Substitutions in a minibinder designed against a Thermus HEPN domain protein

The target is a HEPN domain-containing protein from Thermus, possibly represented here by a single domain. Its site is largely helical, with adjoining loops, and mixes acidic side chains with arginines and hydrophobic patches. All structures and binding effects described here are computed, not measured.

Target sequence: MRGEAERWLRRALEDLDAAFSLEASRHPDVLAFLAQQAVEKALKAVWVQLGLLPPRTHDLAYLWEEVEDKVKASLNPDHLDFLTRFGVQARYPDLEVLPEEAREALSLAQVLVAELRRWLHDR

Starting binder sequence: MSLKEKSIKLFEEIAEGNVPEEVREEVMRKVLEGKPKEAARIYKRADREKGNPYGLLLVGVVLYLESDDPEKRERGLKNAERLAKIIAEARRQ

Computed backbone of the complex, before any changes:
Amino acid sequence: MRGEAERWLRRALEDLDAAFSLEASRHPDVLAFLAQQAVEKALKAVWVQLGLLPPRTHDLAYLWEEVEDKVKASLNPDHLDFLTRFGVQARYPDLEVLPEEAREALSLAQVLVAELRRWLHDR
Amino acid sequence: MSLKEKSIKLFEEIAEGNVPEEVREEVMRKVLEGKPKEAARIYKRADREKGNPYGLLLVGVVLYLESDDPEKRERGLKNAERLAKIIAEARRQ
């Protein structure tokens, strides 16, 4: 694994760990945001591992679509689109995050980061 | 007004003036076909080219509109209405 890719992956795992420290009933917005950030950073680790410059975007499906033909993993684009919302929504306080949504975001982020980490470690 | 009719109206409001006319027509075609998720993805691609964040929010919100859970469909509709207001206010600036 390239050194810059390892740094991106480490940051992804730190966001995921921080999300696990939160209660969805108390901080659903922050929890969901951290879940999205973890997946975004793991995808950027994949870009860097492939020698590509990751774009400045929160769009997880876009980050995946551009590299999926080079990665032996299967990510569901609906899960990526669901998570993408929480990376942007923090700027719009009228859009609510429910505890159920935050729990789902964390659950999906765990699975998605694990899939990407597995591929990265095989490099 | 039915959920489908409300969805059509909301997509019309969201797409108006924010994407090229040919993109708007494609978005509305997908909405009328009962495919709001695909409509939102089409919108997202054009909206991203302008550097706007609204398509990213729209795709995430409309995923609930295709849910089998009526409570999720209702949440999806409410969040889409809030998003339409956000976009309308941004256009006035």

The binder's third helix sets Lys37, Arg41, Lys44 and Arg48 against the target's Asp59, Asp78 and Asp81. Its fourth helix lays Leu56, Leu57, Val59, Leu63 and Tyr64 across the site, and its fifth meets the target loop bearing Tyr92, Leu95 and Leu98. Each variant is made from the running best, initially this starting binder, and its substitutions are carried forward only where stated.

The first variant has threonine in place of Leu56 and glutamine in place of Leu57. The former leucine touches target Asp59, Thr84 and Val88, the latter Val88, Gln89, Tyr92 and Leu95. The pair is predicted to render the binder less potent than the running best. Thr56 retains only target Thr84, while Gln57 meets target Arg85 and Leu95. Lost hydrophobic cover over Val88 is a likely cause, though the two effects cannot be separated.

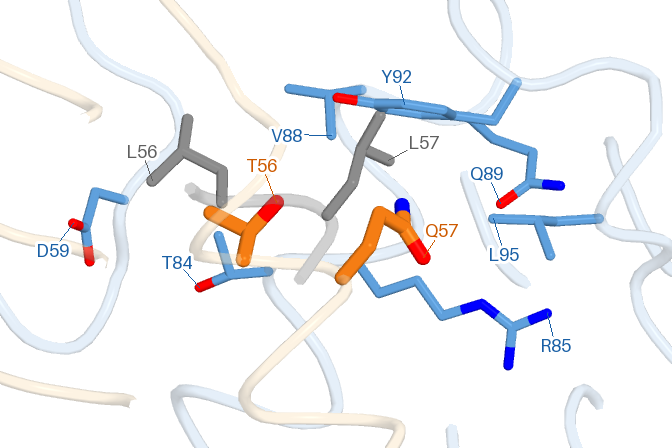
Threonine and glutamine in place of Leu56 and Leu57, near target Thr84, Val88 and Leu95, with old side chains gray, new ones orange and target residues blue. Each close-up shows one of several predicted models, with close polar atoms joined by dashes; some don't hold up in repeat predictions, and the text doesn't count them.

The next has phenylalanine in place of Gly60, a fourth-helix residue that only grazes target Asp81 and Arg85. Predicted binding deteriorates sharply. No reliable bound arrangement emerges, perhaps because the ring cannot fit where the helices approach each other.

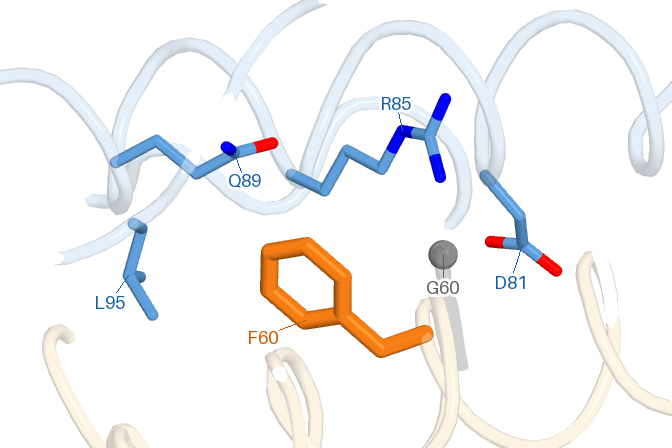
Phenylalanine in place of Gly60, with target Asp81, Arg85, Gln89 and Leu95.

Isoleucine in place of Pro53 alters a fourth-helix residue in faint contact with target Val88, Arg91 and Tyr92. Computed affinity roughly matches the running best. Isoleucine rests against Arg91 and Tyr92, but binder Tyr64 loses its hydrogen bond to target Glu101, which may offset the gain.

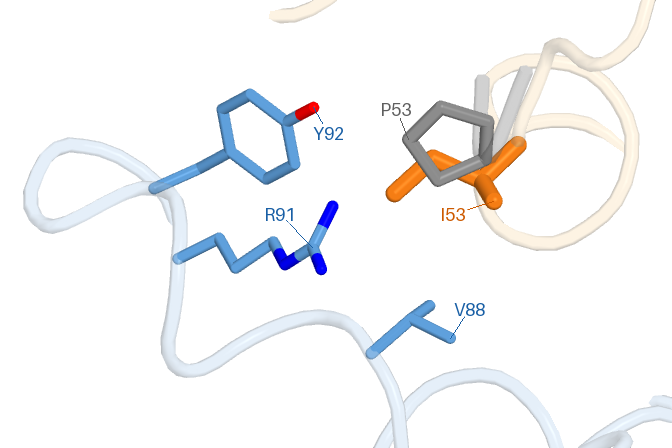
Isoleucine in place of Pro53, with target Val88, Arg91 and Tyr92.

Another variant has leucine in place of both Tyr54, which brushes target Tyr92, and Gly60, beside target Asp81 and Arg85. The prediction is an impairment. Leu60 reaches Arg85 and Leu54 still only skims Tyr92, while binder Leu57 loses target Val88 and Gln89. Added bulk may nudge the helix away, but either substitution could be responsible.

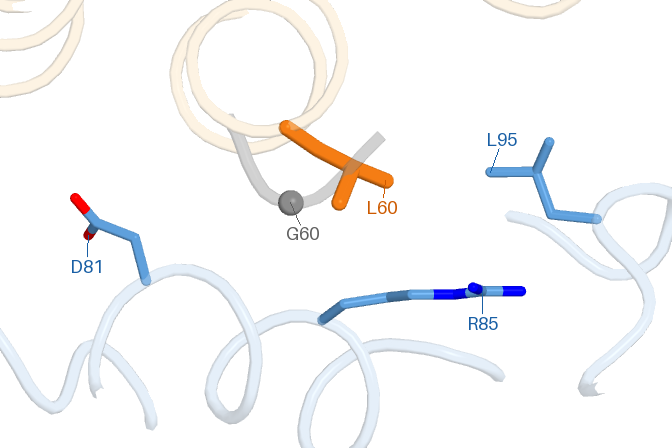
Leucine in place of Gly60, with target Asp81, Arg85 and Leu95.

Tryptophan in place of Leu57 enlarges the side chain lying among target Val88, Gln89, Tyr92 and Leu95. Introducing it greatly lowers predicted affinity. The indole keeps those partners and adds target Arg85, so the contacts do not explain the loss; the space may simply suit leucine's shape better.

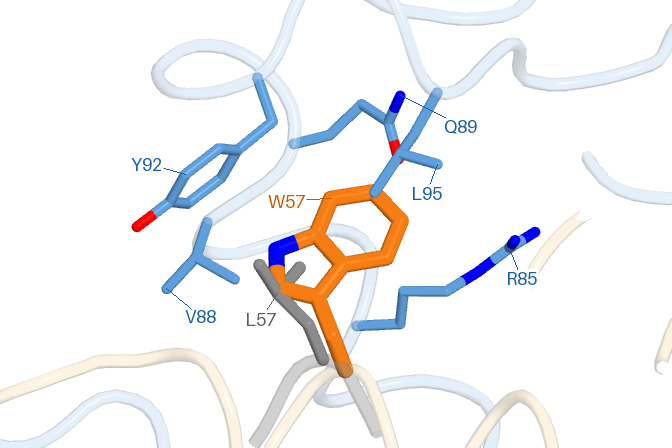
Tryptophan in place of Leu57, with target Arg85, Val88, Gln89, Tyr92 and Leu95.

Leucine in place of Tyr54, at the fringe of target Tyr92, now appears alone. It is expected to make the binder less potent. Leu54 contacts Tyr92 and backbone hydrogen bonds form to target Thr57, but binder Arg48 leaves target Tyr62 and binder Tyr64 loses its bond to target Glu101. The cost may be indirect, and it could account for the double leucine result without any penalty from Leu60.

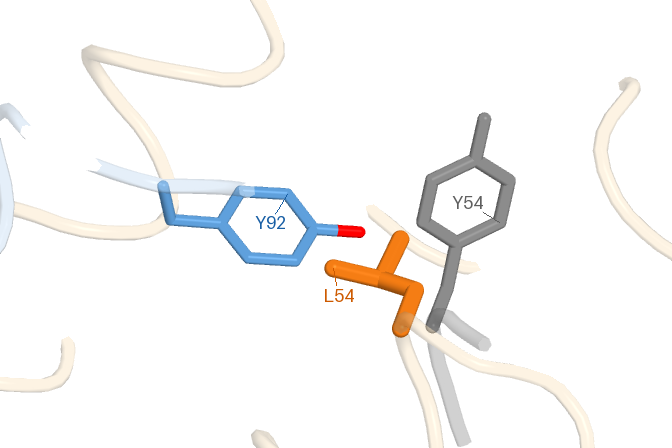
Leucine in place of Tyr54, with target Tyr92.

Asparagine in place of Arg41 changes a residue that forms salt bridges with target Asp78 and Asp81. Modelled binding persists essentially unchanged. Asparagine makes no lasting contact, but binder Lys37 picks up Asp81, suggesting that these basic residues can cover for each other.

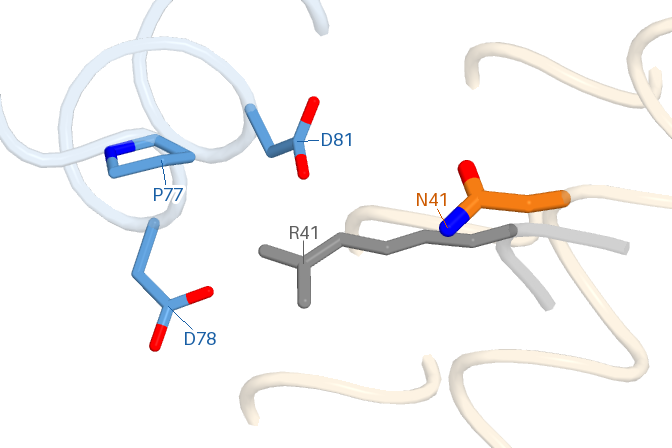
Asparagine in place of Arg41, with target Pro77, Asp78 and Asp81.

The following variant combines arginine in place of Ser7, off the interface in the first helix, with threonine in place of Val59, which touches target Asp81. Predicted affinity is about level with the running best. Arg7 does not engage the target and threonine, similar to valine in shape, preserves the Asp81 contact, plausibly leaving the fit much as before.

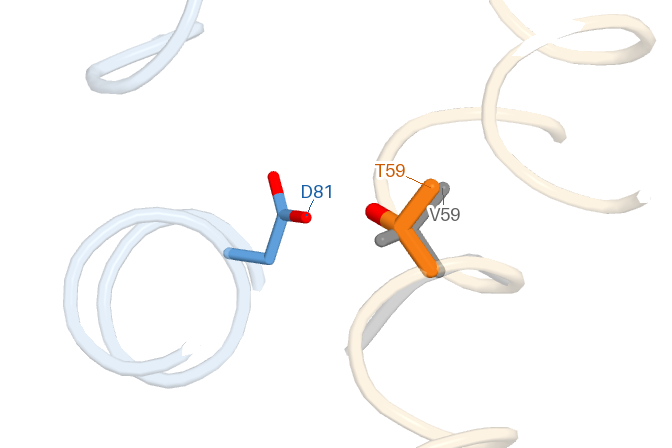
Threonine in place of Val59, with target Asp81.

Isoleucine in place of Val61 lengthens a fourth-helix residue that has no regular partner on the target. The prediction is an improvement, and this variant becomes the running best. Ile61 also lacks a partner, but binder Asn79 now meets target Leu95. Better packing within the binder may help position its binding face.

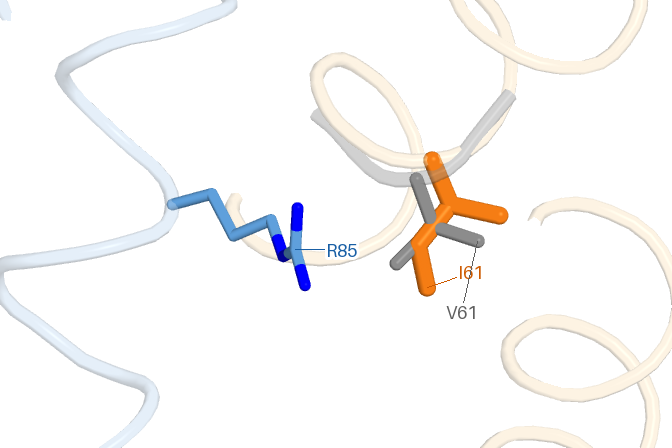
Isoleucine in place of Val61, with target Arg85.

On this background, threonine in place of Val59 returns alone, opposite target Asp81. Introducing it raises computed affinity, and it is carried forward. The partner is still Asp81, whose carboxylate may prefer a hydroxyl neighbor to a methyl. Any such benefit seems to depend on context, since none appears in the earlier variant with Arg7 and Val61.

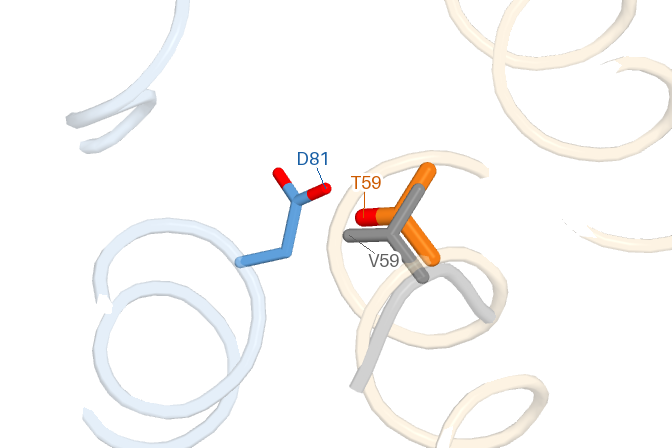
Threonine in place of Val59, beside target Asp81.

Next come glycine in place of Arg41, currently paired with target Asp81, and tyrosine in place of Leu57, amid target Val88, Gln89, Tyr92 and Leu95. Together they are predicted to render the binder far less potent. The complex cannot be placed with confidence. Glycine may destabilize its helix, and tyrosine may fit poorly, as tryptophan seems to.

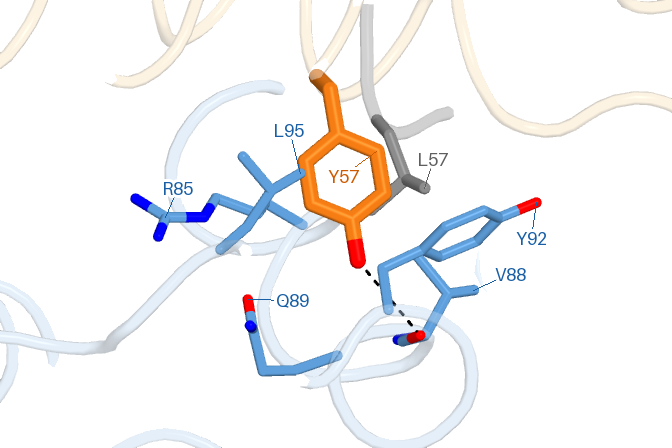
Tyrosine in place of Leu57, with target Val88, Gln89, Tyr92 and Leu95.

Methionine in place of Tyr64 exchanges a side chain that lies against target Phe82 and hydrogen bonds to target Glu101. Predicted binding stays about the same. Methionine touches target Leu98 and Glu101, while binder Arg75 and Asn79 gain polar links to target Glu96, which may compensate for the missing ring.

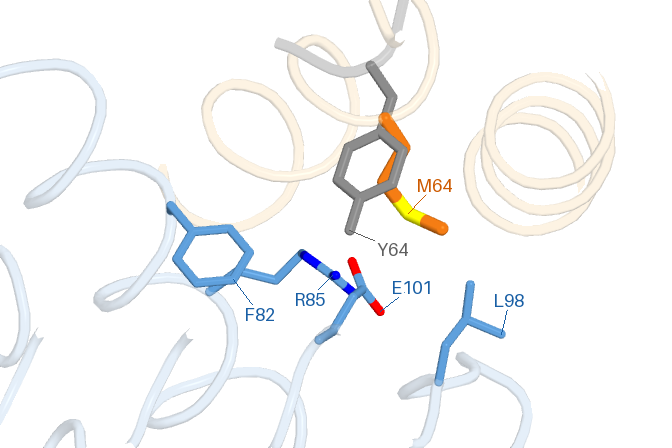
Methionine in place of Tyr64, with target Phe82, Leu98 and Glu101.

Tyrosine in place of Gly60 adds a ring where the binder lightly meets target Asp81 and Arg85. Computed affinity is greatly decreased. Tyrosine contacts target Arg85 and Leu95 and hydrogen bonds to Gln89, but the binder shifts, and its Lys44 and Leu56 lose target Asp59. As with phenylalanine, the original arrangement appears to lack room for a ring.

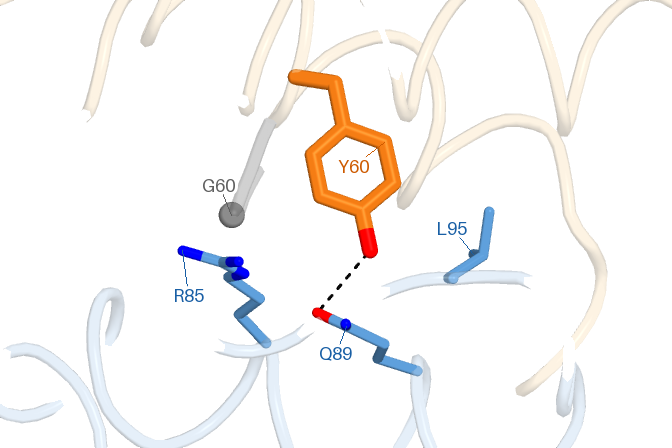
Tyrosine in place of Gly60, with target Arg85, Gln89 and Leu95 and the old binder superimposed on the new pose.

Phenylalanine in place of Arg48 accompanies asparagine in place of Tyr64. The arginine pairs with target Asp59 and leans on Tyr62, while the binder's tyrosine meets target Phe82 and Glu101. A large impairment is predicted. Phe48 disengages from the target, and Asn64 keeps only a hydrogen bond to Glu101. The lost salt bridge and lost nonpolar contact may both contribute.

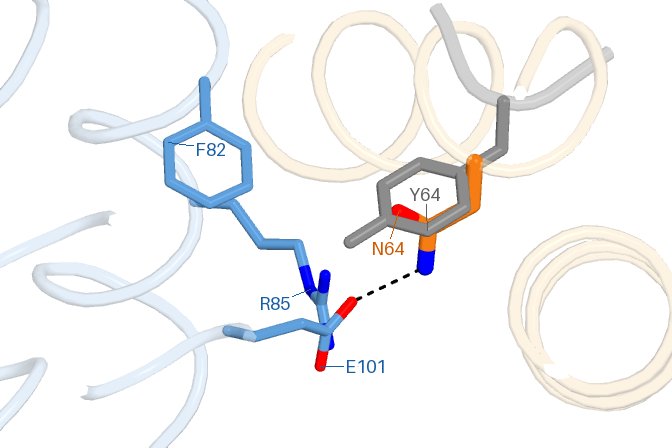
Asparagine in place of Tyr64, with target Phe82, Arg85 and Glu101.

Another variant has arginine in place of Lys44, which pairs with target Asp59, and lysine in place of Arg75, which touches target Leu98 and pairs with Glu100. Introducing both lowers predicted affinity steeply. Arg44 bridges to target Asp59 and Asp81, and Lys75 to target Glu101, while binder Tyr64 gains a bond to target Arg85 but leaves Phe82. These contacts scarcely explain so large a loss, but conserving charge is evidently not enough.

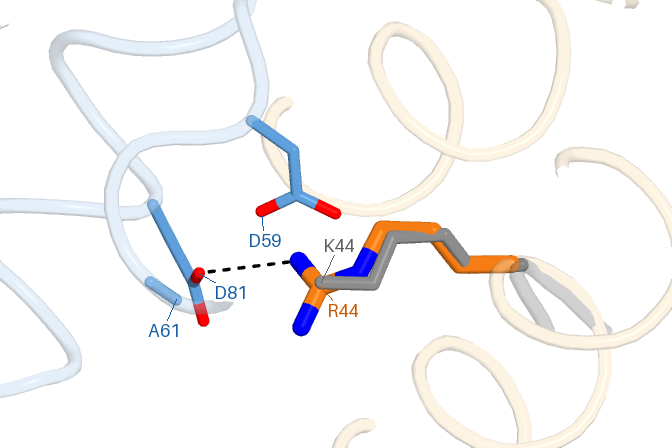
Arginine in place of Lys44, with target Asp59, Ala61 and Asp81.

Lysine in place of Tyr64 puts a positive charge at the position touching target Phe82 and Glu101. It is expected to leave the binder much less potent. Lysine forms salt bridges with target Glu101 and Glu104 but abandons Phe82. Since methionine is tolerated without that contact, the position probably needs hydrophobic bulk more than any particular partner.

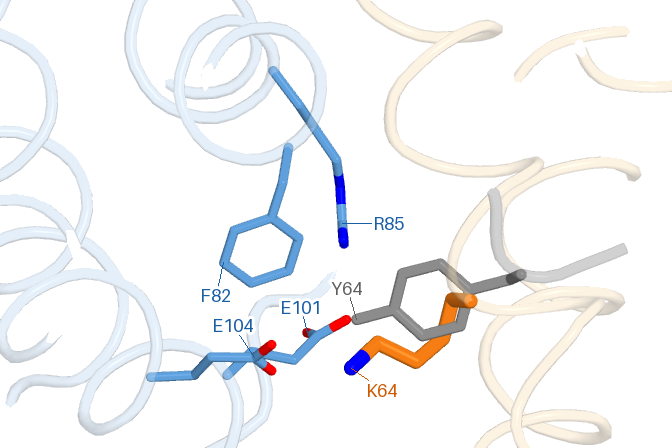
Lysine in place of Tyr64, with target Phe82, Glu101 and Glu104.

Isoleucine in place of Pro53, which now touches target Val88, comes with methionine in place of Ala80, a fifth-helix residue off the interface. Predicted binding improves, and both enter the running best. Ile53 spans target Val88, Arg91 and Tyr92, binder Tyr64 gains a hydrogen bond to target Arg85, and Met80 makes no sustained target contact. Wider coverage, internal packing or both may help; isoleucine alone is neutral in the starting binder, so neither substitution can claim the gain.

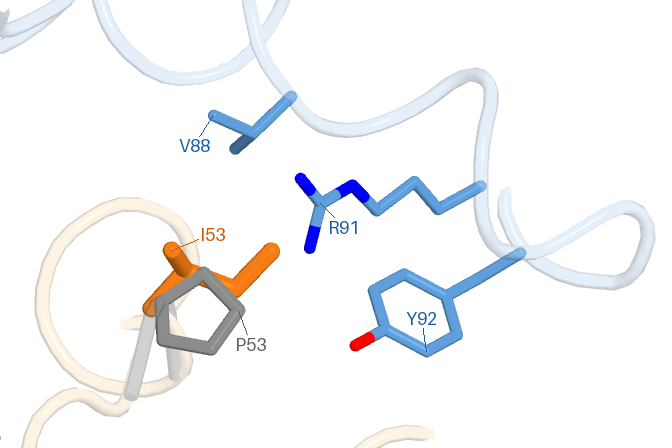
Isoleucine in place of Pro53, beside target Val88, Arg91 and Tyr92.

In the fifth helix, glutamine in place of Arg75 joins valine in place of Ile86. The arginine now engages target Leu98, Glu101 and the Glu96 backbone, and the isoleucine covers target Tyr92 and Leu95. The computed result is an impairment. Gln75 has only a hydrogen bond to Glu101, and Val86 loses Leu95, suggesting that shorter side chains reach the loop less well.

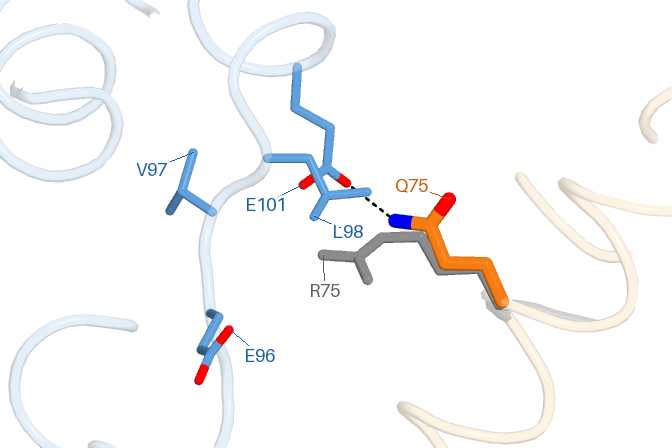
Glutamine in place of Arg75, with target Glu96, Leu98 and Glu101.

Aspartate in place of Ile53 brings a negative charge to the contact with target Val88, Arg91 and Tyr92. Introducing it keeps predicted affinity about the same, so isoleucine stays. Aspartate forms a salt bridge with Arg91 and a hydrogen bond with Tyr92, gains perhaps balanced by the cost of shedding water and by rearranged contacts at binder Arg48 and Arg75.

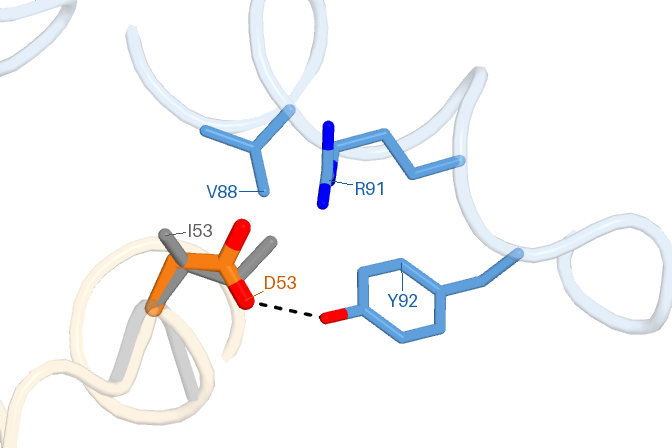
Aspartate in place of Ile53, with target Val88, Arg91 and Tyr92.

The best design overall carries Ile53, Thr59, Ile61 and Met80. It is predicted to bind far better than the starting binder, with a confidently modelled interface.

Final binder sequence: MSLKEKSIKLFEEIAEGNVPEEVREEVMRKVLEGKPKEAARIYKRADREKGNIYGLLLTGIVLYLESDDPEKRERGLKNMERLAKIIAEARRQ

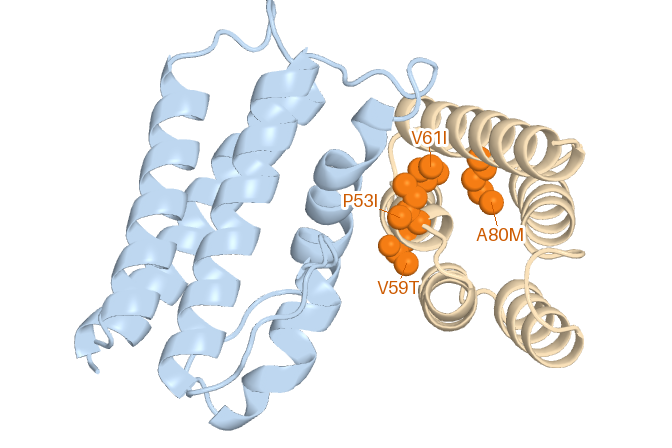
The final complex, with the target pale blue, the binder pale orange and side chains that differ from the start as orange spheres.

The predictions favor a binder with a hydrophobic center on its fourth helix: leucines at 56 and 57 over target Val88 and its neighbors, Leu63 against target Phe82, and tyrosine or methionine at 64. Position 53 accepts isoleucine or aspartate beside target Arg91 and Tyr92. Threonine suits 59 in the presence of Ile61, which itself seems to help indirectly. On one flank, the binder's Lys37, Lys44, Arg48 and the more dispensable Arg41 meet the target's aspartates; on the other, its long Arg75 and branched Ile86 reach the target loop. The predictions disfavor aromatic rings at 57 or 60, leucine at 54 and lysine at 64. Less directly, the paired substitutions argue against polar residues at 56 and 57, shorter side chains at 75 and 86, and treating lysine and arginine as interchangeable.